Editing a minibinder against a DUF1905 protein

The starting design is a helical minibinder of 64 residues. It lays its first two helices, and the loop after the second, across the strands and neighbouring loops of its target, a DUF1905 domain-containing protein.

The target sequence: MSYRFEGKLWRWTGDAPASWIFITLPAEVAFAIKCASENRRAWGSVAIQARIGTTAWRTSLFPDKASGGYLLPVKAAVRKAENLGEGDVTEVEVSL

The starting design: NDAALAPMYYIMKQMVEVNPGPVDEEALTEGAKEIVEALLDDEDEDTEKLVEKLKEYFLEYLNQ

This is the structural model for those sequences.
Amino acid sequence: MSYRFEGKLWRWTGDAPASWIFITLPAEVAFAIKCASENRRAWGSVAIQARIGTTAWRTSLFPDKASGGYLLPVKAAVRKAENLGEGDVTEVEVSL
Amino acid sequence: NDAALAPMYYIMKQMVEVNPGPVDEEALTEGAKEIVEALLDDEDEDTEKLVEKLKEYFLEYLNQ
């Protein structure tokens, strides 16, 4: 089962020297994934395959209290491969 | 004081807050590994050290 959505890359503003970039899943997509997921790890994370452009990787969605949904970390290797940075909007595919 | 640990602490706090309950060491270890692997590139060699630091932080956090 896969889900496609537009996600905006945002930078975590904590006190860190490197950039830590996330996408907040749209609420309706997060709800659909929550309902469809039967392989939750402890504390509500969801193991997934993510794809942006031609780059696919295994990762996890993590609970986000503020949105009531999920955060997707976008690691530096993926951002480099797809030439993405803070503020960019991209299509994301998530597969369970 | 590793710079990578700050965003990892942020994520783990949210996981604990959304699903409060007894701390299981196996679940804590799996959660810590999941966070480290999601944030760091595959070539990083310090993942096991970061996993242990993240677990130690949250054991301290939970025991406040």

The binder's first helix runs from the target's Trp12 and Trp20, past Phe62, to Trp43 and Lys65. Its second helix also covers Phe62 and meets the target's polar Arg41, Ser45 and Ser60. All structures and binding effects here come from computation rather than experiment. Each trial makes an edit to the best design so far, called the template, and is compared with it.

I35M replaces the binder's Ile35, which rests against the target's Phe62 from the second helix. Does this variant bind less or more avidly than the template? Less avidly, by prediction. Methionine still reaches Phe62, but the backbones of binder residues Glu37 and Leu40 lose their hydrogen bonds to the target's Lys75. The stiffer, branched isoleucine may seat the helix better.

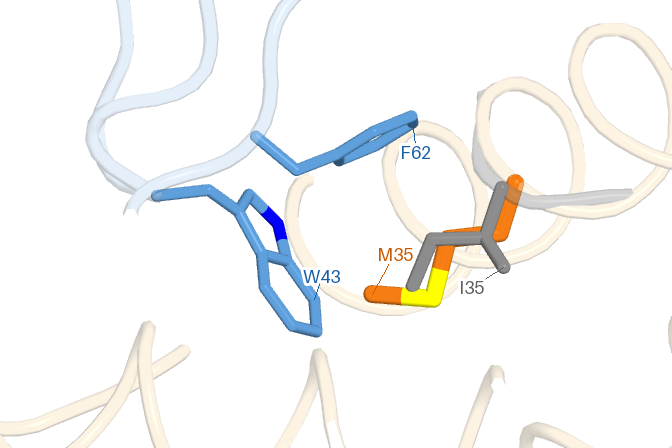
I35M beside the target's Trp43 and Phe62, with the old side chain gray, the new one orange and target residues blue. Only one of the repeated predictions is pictured each time, with dashes for its possible hydrogen bonds; the text goes by what most predictions agree on, which may be fewer bonds.

Q14N shortens the binder's Gln14, a first-helix residue that hydrogen-bonds to the backbone of the target's Lys65. Does the variant lose affinity? No, predicted affinity is about preserved, and the template stays. Asparagine only grazes the target's Pro63, Asp64 and Lys65, which suggests that the original hydrogen bond contributes little.

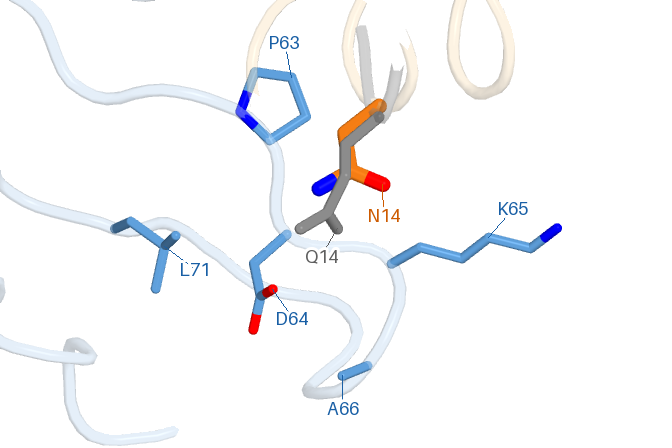
Q14N near the target's Pro63, Asp64 and Lys65.

In the loop after the second helix, the binder's Asp41 touches the target's Ala77 and hydrogen-bonds to its backbone. If we swap in D41K, does the binder hold on any differently? Not really; the modelled hold is much the same, so the edit is dropped. Lysine lies against the target's Trp20 instead, perhaps offsetting contacts lost elsewhere.

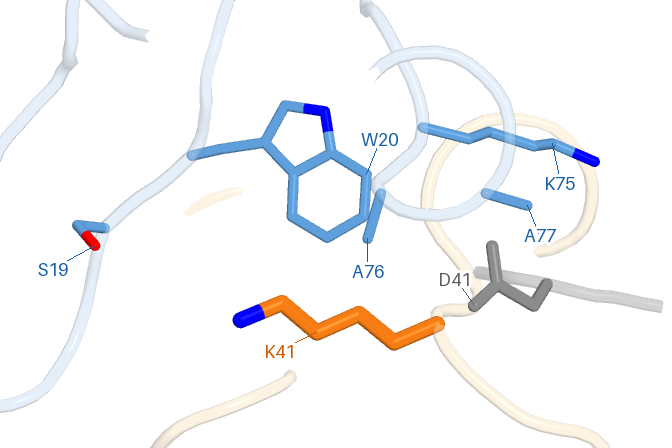
D41K with the target's Trp20, Lys75 and Ala77.

N19L changes the end of the first helix, where the binder's Asn19 meets the target's Trp43. Is that a gain or a loss for binding? The prediction is a loss. Leucine still touches Trp43, while the binder's distant Ala3 leaves the target's Pro17. These contacts explain little, though asparagine often suits the backbone shape at a helix end.

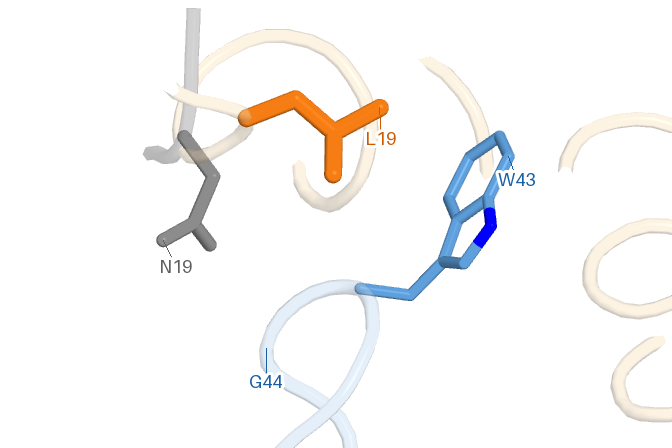
N19L next to the target's Trp43 and Gly44.

I11Y replaces the binder's Ile11, which sits midway along the first helix against the target's Phe22 and Phe62. Is binding less or more avid than the template's? Far less avid, as computed. Tyrosine keeps Phe62 but trades Phe22 for the target's Leu71, and the binder's Met15 loses the target's Pro63. The large, polar-tipped ring probably fits poorly in this hydrophobic space.

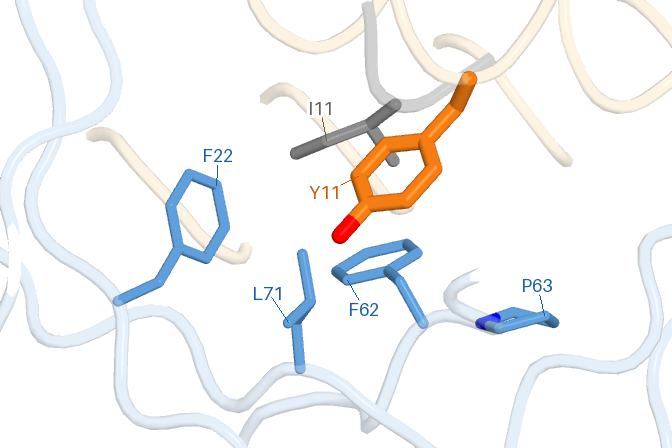
I11Y among the target's Phe22, Phe62 and Leu71.

A turn further along, the binder's Met15 touches the target's Trp43, Phe62 and Pro63. Does M15I cost affinity? No, affinity is predicted to hold roughly steady, and the template keeps methionine. Isoleucine reaches the same residues, so another medium-sized hydrophobic side chain seems able to do the job.

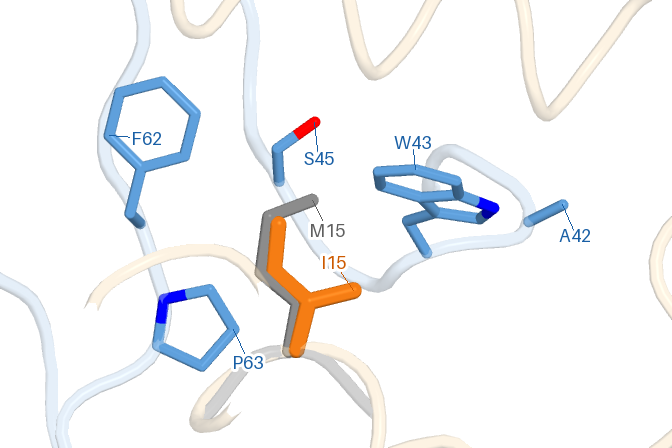
M15I with the target's Trp43, Phe62 and Pro63.

M15W puts tryptophan in place of that same methionine, between the target's Trp43, Phe62 and Pro63. Does the binder hold on any differently? Yes, its predicted hold weakens. Of those partners only Trp43 remains, and contacts rearrange along the first helix. Since isoleucine is tolerated, the likely trouble is bulk that nudges the helix out of position.

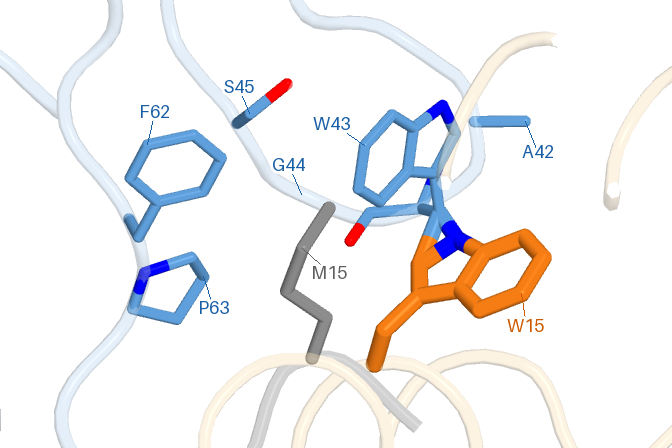
M15W beside the target's Trp43, Ser45, Phe62 and Pro63.

Near the start of the first helix, the binder's Ala4 leans on the target's Trp20. Is A4K a gain or a loss? Seemingly neither: the prediction is a wash, and alanine stays. Lysine keeps the Trp20 contact, and a salt bridge appears elsewhere, between the binder's Glu30 and the target's Arg41. This edge of the interface probably has room to spare.

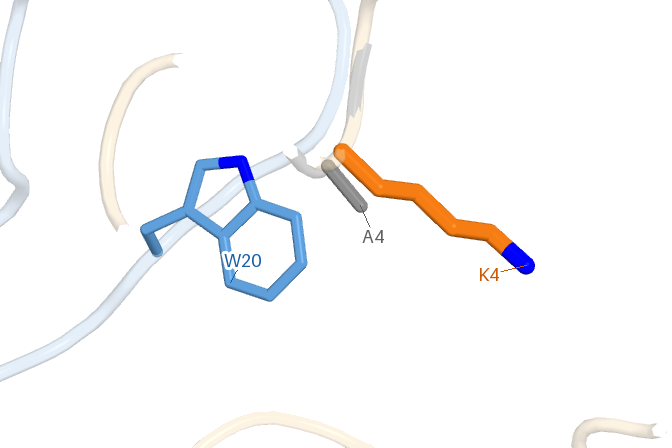
A4K next to the target's Trp20.

The binder's Glu34, in the second helix, forms a salt bridge with the target's Arg41, hydrogen-bonds to its Ser45 and Ser60, and touches its Phe62. Does the E34W variant bind less or more avidly? About equally, by prediction, so the template is unchanged. Tryptophan gives up the polar bonds but lies against the target's Arg41, Ala42 and Phe62, and its broad surface may make up the difference.

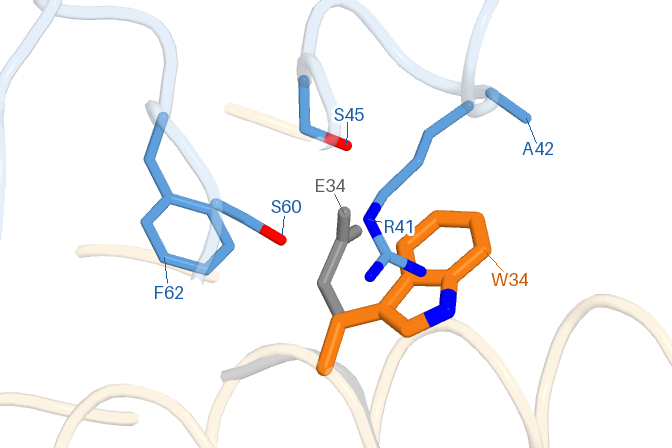
E34W among the target's Arg41, Ala42, Ser60 and Phe62.

I35R returns to the binder's Ile35 and its contact with the target's Phe62. Does this variant lose affinity? Yes, and the predicted loss is large. Arginine still touches Phe62, but first-helix contacts shift, with the binder's Ala4, Ala6 and Gln14 all losing interactions. Like methionine, arginine is long and flexible, and it probably pays a further price for bringing charge into hydrophobic surroundings.

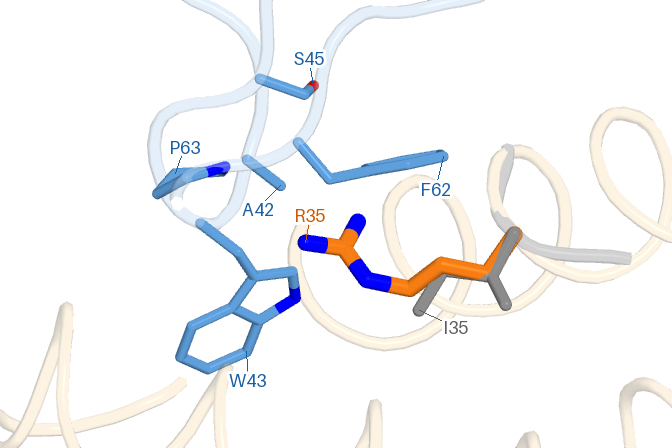
I35R near the target's Trp43, Ser45 and Phe62.

Early in the second helix, the binder's Leu28 rests on the target's Trp43. With L28F swapped in, does the binder hold on any differently? Yes, its modelled grip loosens. Phenylalanine still meets Trp43, while the binder's Ala3 slips off the target's Pro17. The contacts give no clear reason, though the larger ring may crowd its neighbours.

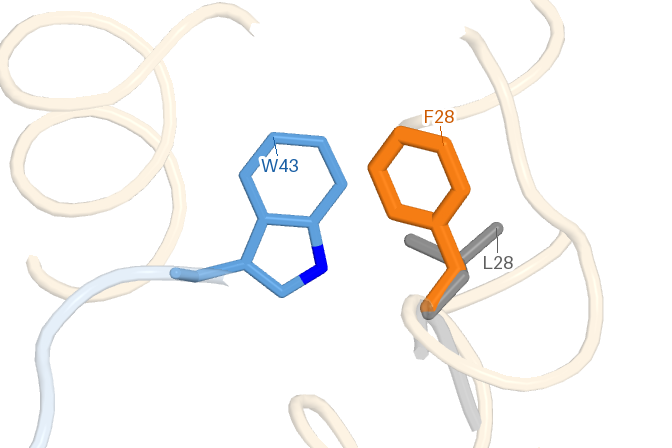
L28F beside the target's Trp43.

The binder's Met12, in the first helix, has no consistent contact with the target. Is M12K a gain or a loss for binding? By prediction, a large loss. No reliable bound arrangement emerges, so there are no new contacts to interpret. Methionine may help hold the binder's own helices together, a job for which charged lysine is poorly suited.

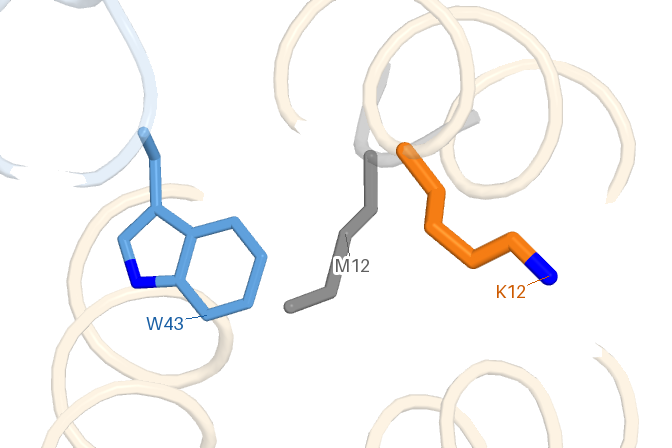
M12K with the target's Trp43.

At the end of the second helix, the binder's Ala38 touches the target's Phe62 and Pro73. Does the A38Y variant bind less or more avidly? More avidly, as computed, and it becomes the template. Tyrosine lies along the target's Arg58, Thr59, Ser60 and Phe62, while the binder's Leu39 picks up the target's Phe22 and Phe62. Covering more of the strand surface apparently outweighs losing the backbone hydrogen bonds to the target's Lys75.

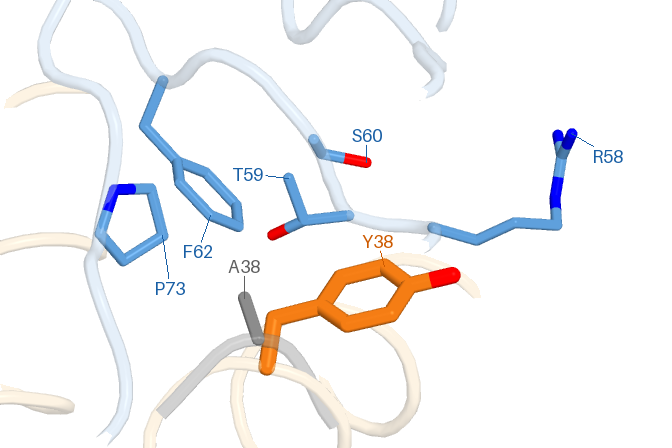
A38Y with the target's Arg58, Thr59, Ser60, Phe62 and Pro73.

V18M lengthens the binder's Val18, which meets the target's Pro63 and Lys65 late in the first helix. Does it lose affinity relative to the new template? No, computed affinity is roughly preserved, and valine stays. Methionine keeps both partners and adds the target's Asp64, but a hydrophobic chain probably earns little against that charged residue.

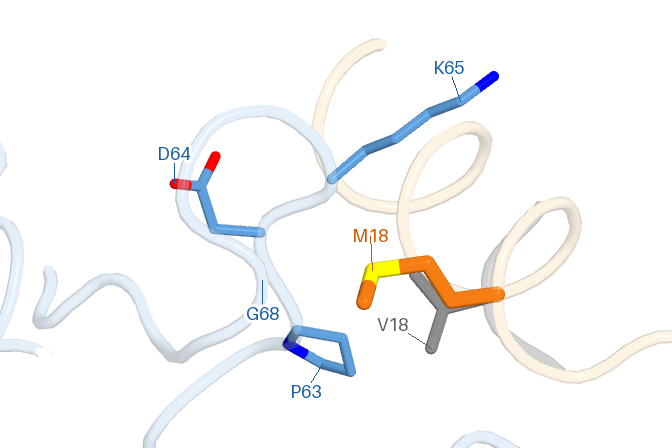
V18M beside the target's Pro63, Asp64 and Lys65.

In the loop after the first helix, the binder's Pro20 makes no lasting contact with the target. If we swap in P20G, does the binder hold on any differently? Yes, it is predicted to hold on better, and the edit joins A38Y in the template. The glycine backbone hydrogen-bonds to the target's Trp43, and the binder's Pro22 now settles against that residue too. Glycine's flexibility likely lets the loop take a shape that proline prevents.

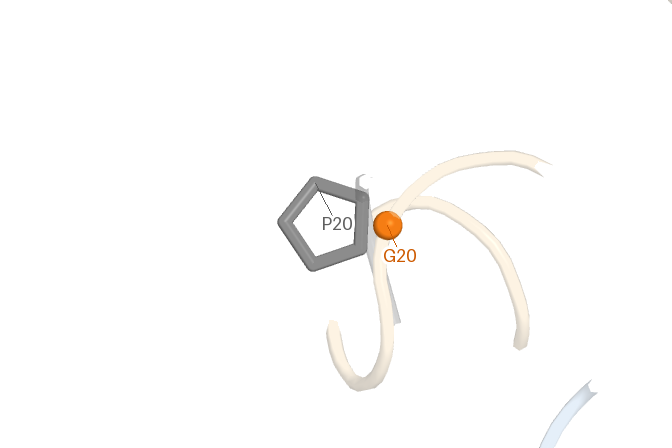
P20G, with no target residue near enough to be drawn.

E34A trims the binder's Glu34, which still bonds to the target's Arg41, Ser45 and Ser60 and touches its Phe62. Is this a gain or a loss? A large predicted loss, so glutamate stays. Alanine scarcely reaches Ser60 and Phe62, and the binder's Gly20 loses its hydrogen bond to the target's Trp43. Given that tryptophan is tolerated in the earlier template, the site seems to need either polar bonds or broad contact, and alanine offers neither.

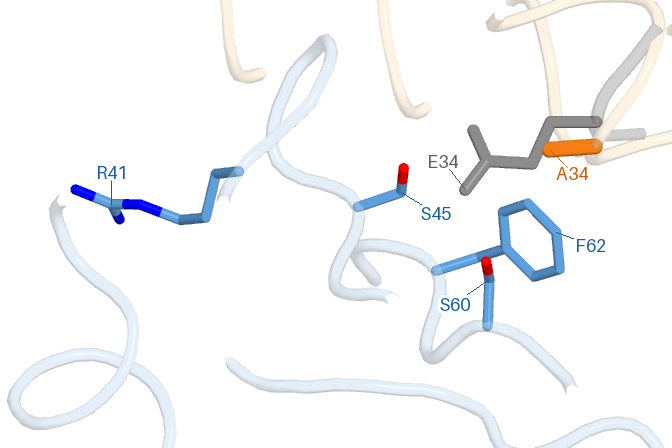
E34A with the target's Arg41, Ser45, Ser60 and Phe62.

The best design overall carries A38Y and P20G. It is predicted to bind far better than the starting design, with a confidently modelled interface.

Its sequence: NDAALAPMYYIMKQMVEVNGGPVDEEALTEGAKEIVEYLLDDEDEDTEKLVEKLKEYFLEYLNQ

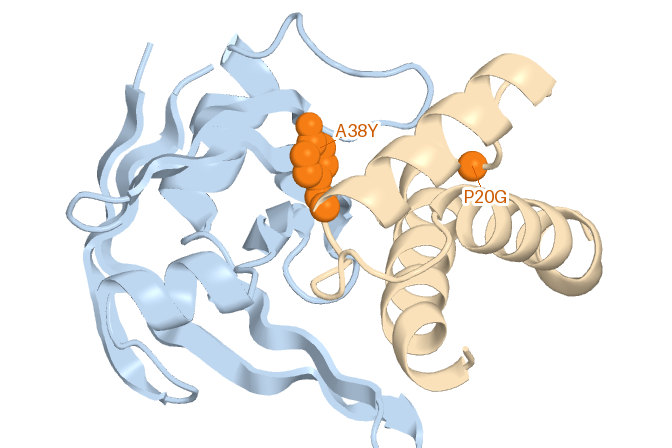
The whole final complex, with the target pale blue, the binder pale orange and the edits P20G and A38Y as orange spheres.

For this target, the predictions favor medium-sized hydrophobic side chains at binder positions 11, 15 and 35, gathered around the target's Phe62, with tyrosine at 38 extending along the same strand. Position 34 suits glutamate, bonded to the target's Arg41, Ser45 and Ser60, though tryptophan does about as well. Around the target's Trp43, they favor the binder's Met12, Asn19 and Leu28, plus a flexible glycine at 20. Binder positions 4, 14, 18 and 41 tolerate the edits tried. The predictions argue against bulky rings at 11, 15 or 28, positive charge at 12 or 35, methionine at 35, leucine at 19 and trimming 34 to alanine.